# Fitting a nanobody to a strand edge and groove on a PqqD family protein

The site on this PqqD family protein from Planctomycetota poses a mixed chemical problem. A strand offers backbone groups for hydrogen bonding, aromatic and aliphatic side chains gather where the strands meet the helices, and charged residues sit close by. A binder has to cover the oily surface without leaving polar groups stranded.

Target sequence: MLELNYRVTPDPDVVITELEGKEAVLLHLGTKMYFTLNETGLRIWQMLSSGLTAGEISEIIQNEFDVLPEKARESVLKLIHELIREKLVKVVDG

Starting nanobody (VHH, 126 residues): EVQLQASGGGLVQAGGSLRLSCAASGRTSISNSMAWFRQAPGKEREFVTAILSALGVTSYTDSVKGRFTISRDNAKNTVYLEMNSLKPEDTAVYYCATHSSFLGRIGVFSDDYDYWGQGTQVTVSS

Here is the predicted structure of the unmutated complex.
Amino acid sequence: MLELNYRVTPDPDVVITELEGKEAVLLHLGTKMYFTLNETGLRIWQMLSSGLTAGEISEIIQNEFDVLPEKARESVLKLIHELIREKLVKVVDG
Amino acid sequence: EVQLQASGGGLVQAGGSLRLSCAASGRTSISNSMAWFRQAPGKEREFVTAILSALGVTSYTDSVKGRFTISRDNAKNTVYLEMNSLKPEDTAVYYCATHSSFLGRIGVFSDDYDYWGQGTQVTVSS
Repeated sequence: MLELNYRVTPDPDVVITELEGKEAVLLHLGTKMYFTLNETGLRIWQMLSSGLTAGEISEIIQNEFDVLPEKARESVLKLIHELIREKLVKVVDG
Repeated sequence: EVQLQASGGGLVQAGGSLRLSCAASGRTSISNSMAWFRQAPGKEREFVTAILSALGVTSYTDSVKGRFTISRDNAKNTVYLEMNSLKPEDTAVYYCATHSSFLGRIGVFSDDYDYWGQGTQVTVSS
């Protein structure tokens, strides 16, 4: 079951460095793995870090990119699931 | 959309060298990983190497370490695979691949990648 009420927070072991203000590099200190976020991914990461839910982020993304609500929700949830899988975020109250 | 064109394959004697190219067109990002996979007749497609272009971070399957080198020319949106000390077991169709995810990482499974080139045949004779 996909839940738009997901609230996740960055894992404290993750170090982020922004590249030229558009993209970012993530390093998980525990797993020693490197990741990148493209411009949209970094935008979503910033909103997650500010405490927005997946649903709130989806609405913002829908408006900013002028895409259908279903596409925005799918994209945001896909990213959140990937971030959880790679231990880059922790689910709050989960 | 991303389109990938792999080239540079051919027939080479064992111990020889080849350089494969994978040119990307469409919407690309230096945040995305680019990978090479290969498929020998009768076998499943297997991971060979990948590069996470923004960092220059690479990974290689054990059987090619020290012999193959992946690199990227970001200005040309092209990834190269330098193959040295080639062995008959390197014979395969080589495919390049990338993904559309907002999160870039090196994945070792075919399902980690969304876009695939047509492939280029490498044949290593003894």

Nothing here is measured in a lab: structures and outcomes alike are computed. Numbering is sequential along each chain and follows no antibody scheme. Each round changes the binder's loops (CDR1, CDR2 or CDR3) in the best design so far, called the incumbent.

## Round 1: Phe102→Ser + Leu103→Arg

Upon Phe102→Ser + Leu103→Arg, the complex is predicted to form far less readily. In the incumbent's CDR3, Phe102 pairs its backbone with target Asn38 and rests against target Thr40, Gly41, Ile44, Ser75 and Leu79. Binder Leu103 sits in a groove of target Phe35, Leu37, Glu82, Leu83 and Leu88.

The variant cannot be placed reliably on the target. A charge in that mostly hydrophobic groove is a plausible cause, though this round does not separate the two changes. The starting design stays.

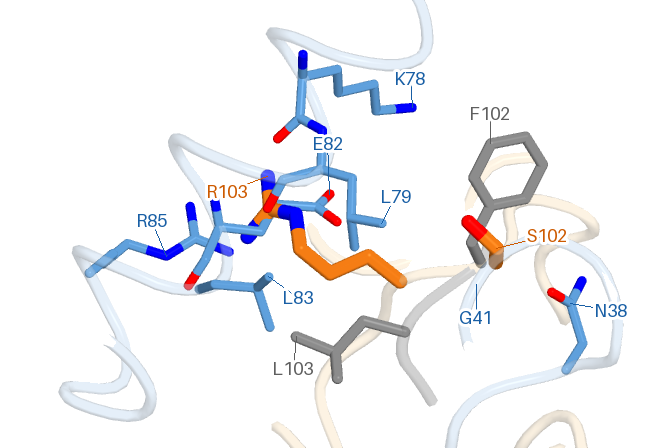
Leu103→Arg + Phe102→Ser laid onto the earlier pose, with old side chains gray, new ones orange, and target residues including Asn38, Leu79, Glu82 and Leu83 blue. Only one of the repeated predictions is pictured each time, with dashes for its possible hydrogen bonds; the description keeps to bonds found in a majority of the models.

## Round 2: Phe102→Asp + Arg105→Tyr

Note on Phe102→Asp + Arg105→Tyr: predicted affinity stays about as it is. Binder Asp102 keeps the backbone pairing with target Asn38 and adds another hydrogen bond to it, while losing target Ile44 and Ser75. Binder Tyr105 still touches target Phe35. It gives up the salt bridge to target Glu86, but replaces a like-charge approach to target Arg85 with a hydrogen bond.

Binder Ser100 also gains a backbone hydrogen bond to target Lys78. Gains and losses may cancel, and neither change is kept.

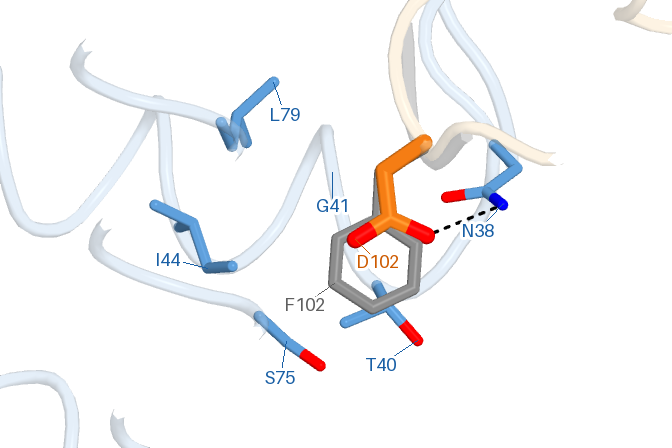
Phe102→Asp among target Asn38, Thr40, Gly41, Ile44, Ser75 and Leu79.

## Round 3: Leu103→Val + Gly104→Trp

The Leu103→Val + Gly104→Trp variant, modelled with the target, is seemingly a far weaker binder. In the incumbent, Gly104 makes a backbone-to-backbone hydrogen bond with Thr36 on the target strand. The variant settles into no dependable pose. Valine may underfill the groove, tryptophan may crowd the strand, or both. The pair is dropped.

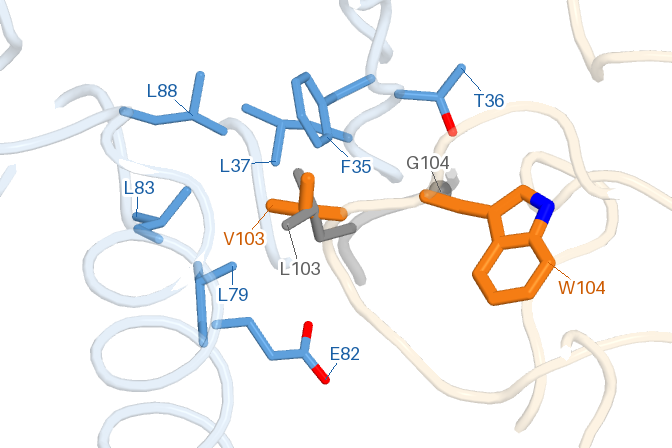
Leu103→Val + Gly104→Trp with target Phe35, Thr36, Leu37 and Leu83.

## Round 4: Ser31→Leu

What Ser31→Leu does to predicted binding is weaken it. In CDR1, Ser31 hydrogen-bonds to target Glu23, makes a backbone hydrogen bond to target Thr36 and touches target Asn38. Leucine holds no lasting contact. Binder Ala54 gains target Thr36, while binder Val57 leaves target Tyr34. A bulky nonpolar side chain appears ill-suited to this polar patch, and the incumbent stands.

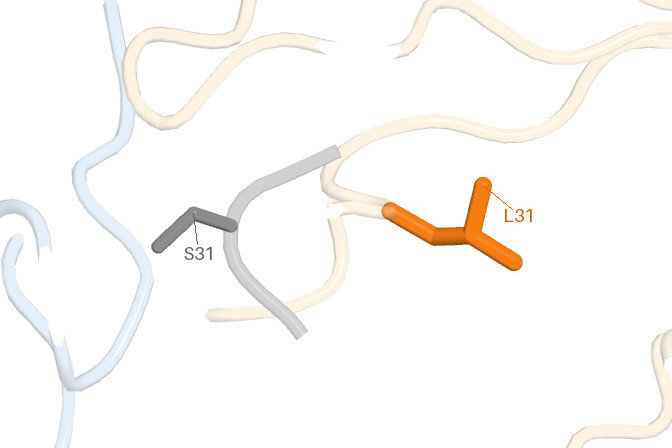
Ser31→Leu, with the old binder laid onto the new pose and no target residue near enough to draw.

## Round 5: Ser29→Gly + Asn32→Ile

Against the target, the Ser29→Gly + Asn32→Ile form is predicted to perform worse than the incumbent. Binder Ser29 only grazes target Glu23 and Asn38, binder Asn32 has no stable contact, and neither replacement engages the target.

The losses lie elsewhere: binder Ser31 drops both hydrogen bonds, and binder Leu55 leaves target Tyr34. This suggests an indirect effect through the shape of CDR1. Both changes are discarded.

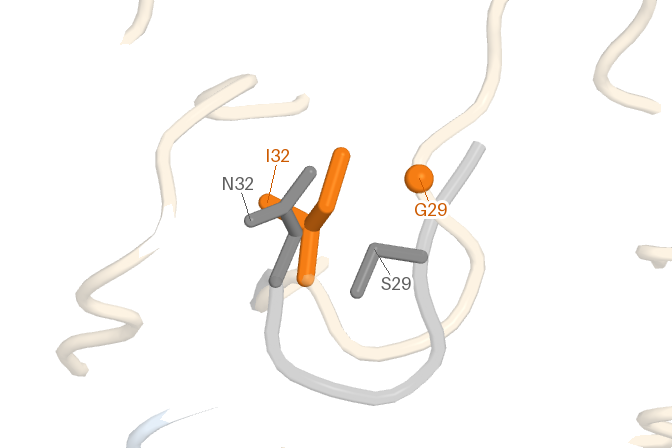
Ser29→Gly + Asn32→Ile, with the old binder laid onto the new pose and no target residue in range.

## Round 6: Leu103→Met + Gly104→Arg

With Leu103→Met + Gly104→Arg, the complex is expected to form much less readily. No trustworthy pose emerges, so there are no new contacts to read. Flexible methionine may fit the groove less well than leucine, or arginine may disturb the pairing with target Thr36. The incumbent is unchanged.

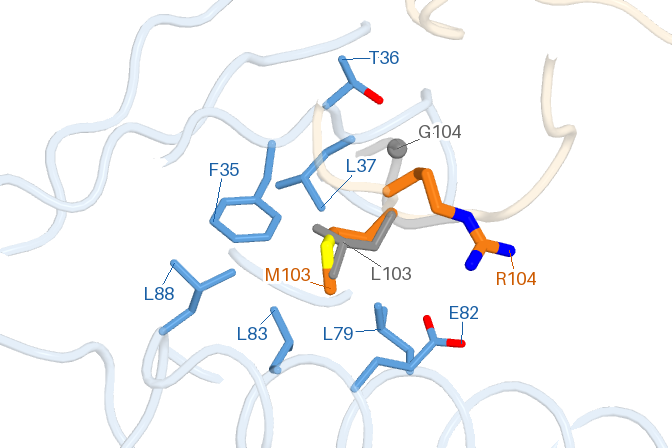
Leu103→Met + Gly104→Arg with target Phe35, Thr36, Leu37 and Glu82.

## Round 7: Ser101→Ile

Note on Ser101→Ile: it weakens predicted affinity. In CDR3, Ser101 hydrogen-bonds to Glu82 on a target helix. Isoleucine has no hydroxyl to offer and instead makes a backbone hydrogen bond to target Asn38. In CDR2, Leu52 loses target Phe35 and Val57 loses target Tyr34. The small polar side chain probably helps seat the binder, and serine stays.

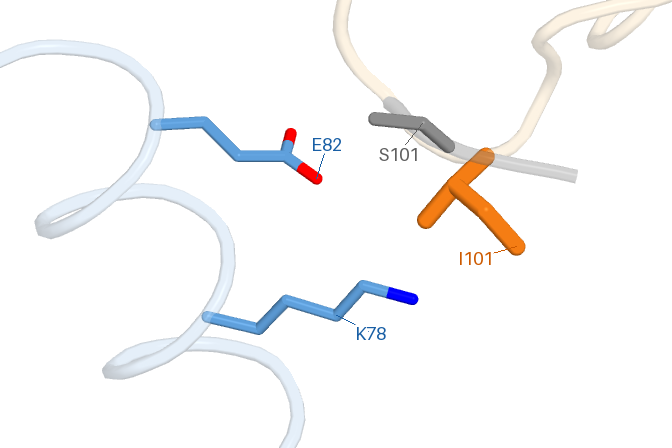
Ser101→Ile beside target Lys78 and Glu82.

## Round 8: Ser31→Leu + Leu55→Tyr

Modelled in complex, the Ser31→Leu + Leu55→Tyr variant looks a far weaker binder. Binder Leu31 again lacks the serine's contacts. In CDR2, Leu55 lies against target Val25 and Tyr34, whereas tyrosine meets target Leu19 instead. Binder Asn32 gains a hydrogen bond to target Thr36.

The fall is larger than with Ser31→Leu alone, suggesting that the ring adds a cost of its own. Neither change is kept.

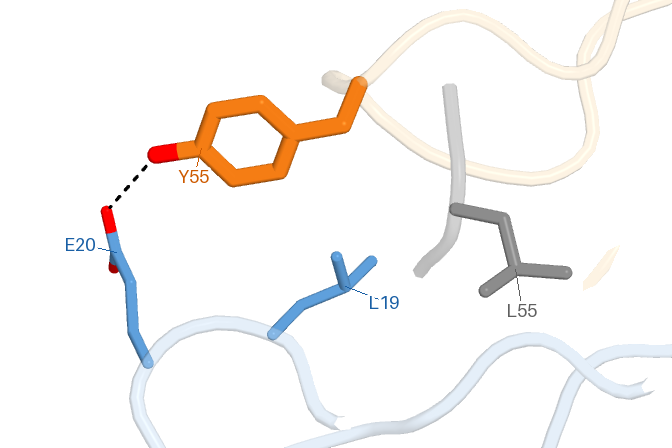
Leu55→Tyr near target Leu19 and Glu20, with the old binder laid onto the new pose.

## Round 9: Ser31→Val + Ala54→Ile

The computed effect of Ser31→Val + Ala54→Ile is to weaken binding. Binder Ala54 just brushes target Leu19 and Thr36, and isoleucine presses against both, plus target Glu23. However, binder Val31 loses the serine's contacts and binder Leu52 leaves target Phe35. The added packing apparently does not cover those losses, so the incumbent holds.

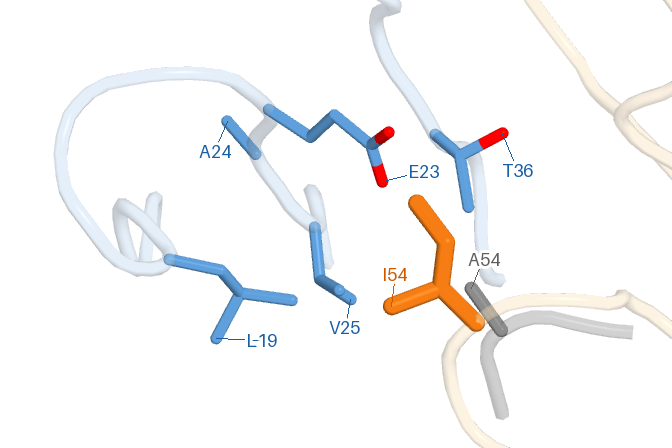
Ala54→Ile among target Leu19, Glu23, Val25 and Thr36.

## Round 10: Gly104→Thr

Against the target, the Gly104→Thr form is predicted to perform on a par with the incumbent. The backbone bond to target Thr36 survives, but the pose shifts. Binder Leu52 and Ala54 gain backbone hydrogen bonds to target Thr36 and Glu23 respectively, and binder Leu55 reaches target Leu19. Binder Ser31 loses its contacts.

CDR2 seems to make up for what CDR1 surrenders. Glycine is retained, although the strand pairing does not require it.

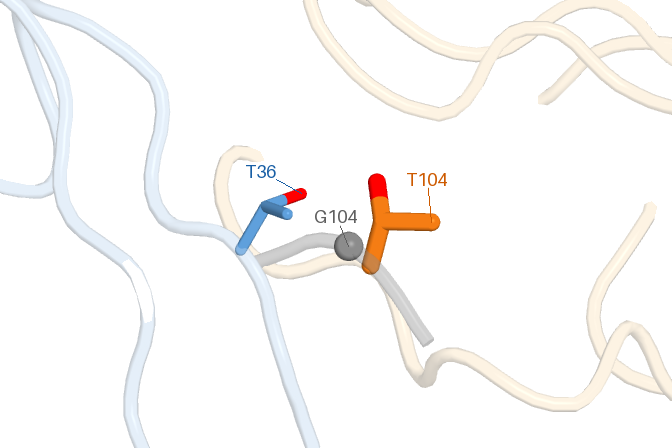
Gly104→Thr beside target Thr36.

## Round 11: Ser101→Tyr + Leu103→Ile

Upon Ser101→Tyr + Leu103→Ile, the modelled complex forms far less readily. Binder Tyr101 trades the bond to target Glu82 for a backbone hydrogen bond to target Asn38. Binder Ile103 keeps target Phe35 and Leu37 and gains Leu79, but loses target Glu82, Leu83 and Leu88. Binder Ser31, Leu52 and Val57 also shed packing.

Branching nearer the backbone may keep isoleucine from spanning the groove, though the tyrosine could share the blame. Both are dropped.

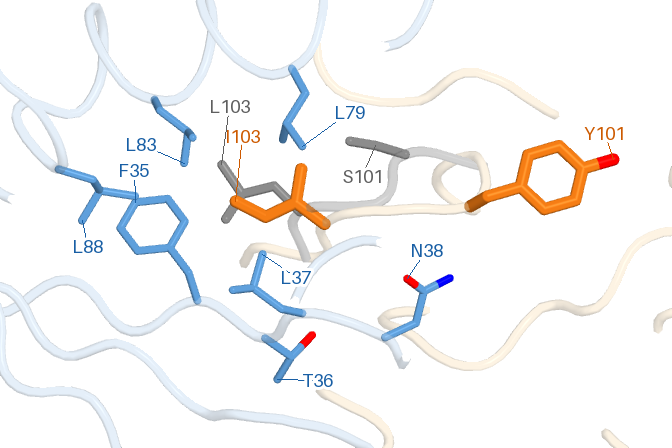
Leu103→Ile + Ser101→Tyr with target Phe35, Leu37, Asn38, Leu79, Leu83 and Leu88.

## Round 12: Ser29→Gly + Val57→Phe

Note on Ser29→Gly + Val57→Phe: expected affinity falls. Binder Phe57 touches target Tyr34 as valine does, but binder Leu52 and Leu55 both lose that ring. Binder Gly29 only skims target Asn38, and binder Ser31 loses its bond to target Glu23. Phenylalanine may displace its neighbours, or glycine may loosen CDR1. The starting design remains the incumbent.

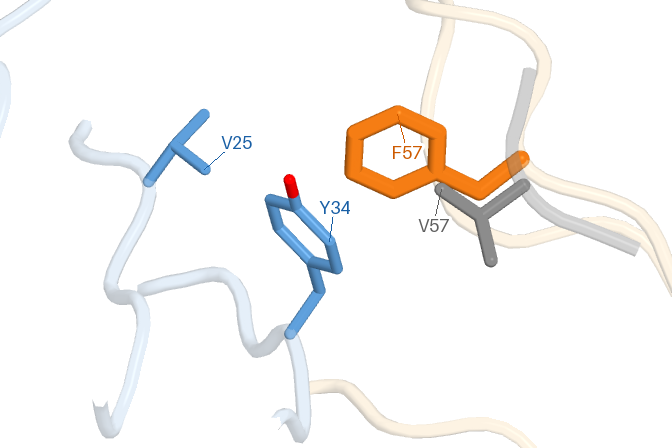
Val57→Phe beside target Val25 and Tyr34.

## Round 13: Leu55→Ile

The Leu55→Ile variant, modelled with the target, is seemingly a stronger binder. Isoleucine keeps target Val25 and Tyr34 and adds target Thr36. With size and hydrophobicity essentially unchanged, its branching probably fits the strand surface better. The gain comes even though binder Ser31 loses its hydrogen bond to target Glu23. This variant becomes the incumbent.

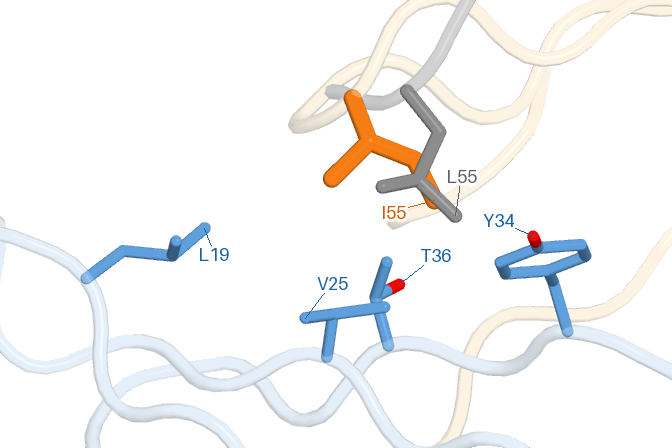
Leu55→Ile among target Leu19, Val25, Tyr34 and Thr36.

## Round 14: Asn32→Ser + Leu103→Tyr

What Asn32→Ser + Leu103→Tyr does to modelled binding is weaken it. Binder Tyr103 touches target Phe35, Leu79 and Glu82 but misses target Leu37, Leu83 and Leu88. Binder Ser32 loses the asparagine's faint contact with target Thr36 and Asn38.

Nearby, binder Ser101 swaps target Glu82 for a backbone bond to target Asn38, against which binder Phe102 no longer packs. The flat, polar-tipped ring seems a poor match for the groove. Neither change carries forward.

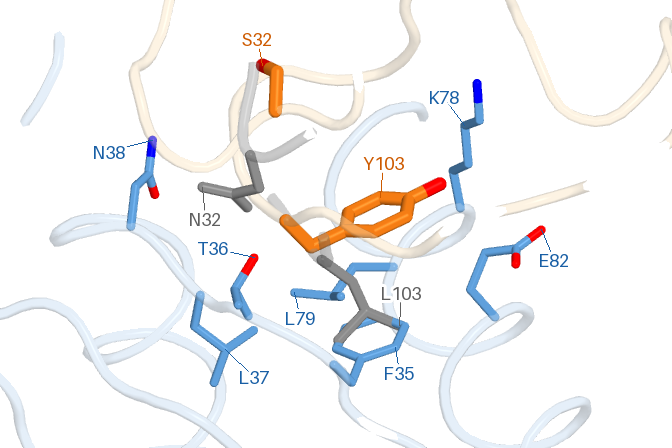
Leu103→Tyr + Asn32→Ser with target Phe35, Leu37, Asn38, Leu79 and Glu82.

## Round 15: Asn32→Pro + Phe102→Ser

Against the target, the Asn32→Pro + Phe102→Ser form is predicted to outperform the incumbent. Binder Ser102 sheds most of the ring's packing but still touches target Leu79, keeps the backbone pairing with target Asn38 and adds another hydrogen bond to that residue. Binder Pro32 makes no lasting contact, though it may stiffen CDR1.

Either change could supply the gain, and both join Ile55 in the incumbent. The result also points to Leu103→Arg as the likelier problem in round 1.

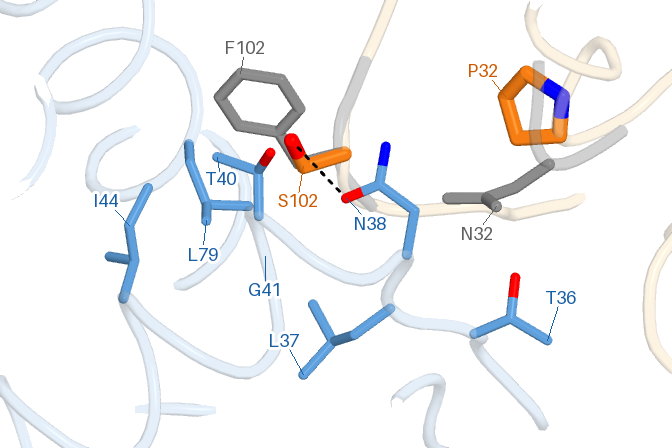
Phe102→Ser + Asn32→Pro with target Thr36, Asn38, Thr40, Gly41 and Leu79.

## Round 16: Ser31→Thr + Ser53→Leu

Upon Ser31→Thr + Ser53→Leu, the complex is predicted to form more readily. By now binder Ser31 has no persistent target contact, and neither does Ser53 in CDR2 or either replacement. The contacts therefore do not explain the gain. Both changes are kept.

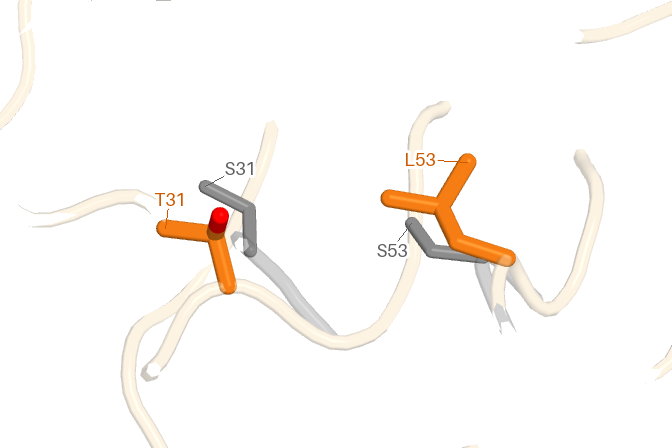
Ser31→Thr + Ser53→Leu, with no target residue close enough to draw.

## The resulting design

The best design carries Ser31→Thr + Asn32→Pro + Ser53→Leu + Leu55→Ile + Phe102→Ser. It is predicted to bind far better than the start, with a confidently modelled interface.

Final sequence: EVQLQASGGGLVQAGGSLRLSCAASGRTSITPSMAWFRQAPGKEREFVTAILLAIGVTSYTDSVKGRFTISRDNAKNTVYLEMNSLKPEDTAVYYCATHSSSLGRIGVFSDDYDYWGQGTQVTVSS

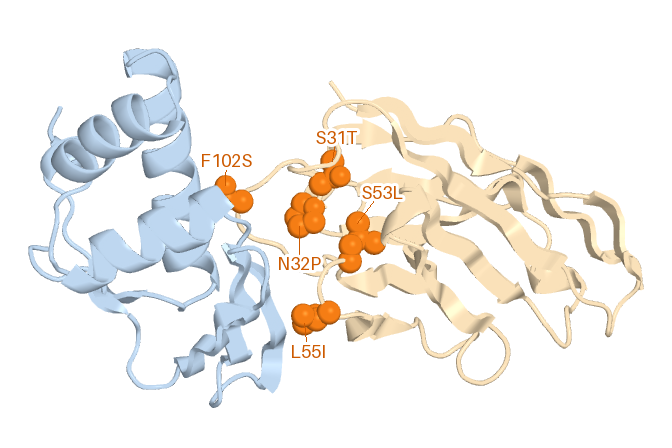
The whole final complex, with the target pale blue, the binder pale orange and side chains that differ from the start as orange spheres.

## What this target wants from a binder

The predictions favor a CDR3 that pairs its backbone with target Asn38 and Thr36, through binder positions 102 and 104, and sets Leu103 in the hydrophobic groove. Every variant replacing that leucine fares worse, although each carries a second change. Position 102 needs no ring, and a hydrogen-bonding serine serves well. Position 104 accepts glycine or threonine, while tryptophan and arginine appear only in pairs that fare badly.

On either side, the predictions favor binder Ser101 for its bond to target Glu82, and disfavor bulky replacements. Binder Arg105 covers target Phe35 and forms a salt bridge with target Glu86, though a pair including tyrosine there breaks even.

In CDR2, they favor aliphatic Leu52, Ile55 and Val57 around target Tyr34, with Ile55 also reaching target Val25 and Thr36. Aromatic rings at binder positions 55 and 57 look best avoided, on the evidence of paired changes. At binder position 31, the better-predicted designs keep a small hydroxyl side chain, serine or threonine, and avoid leucine or valine.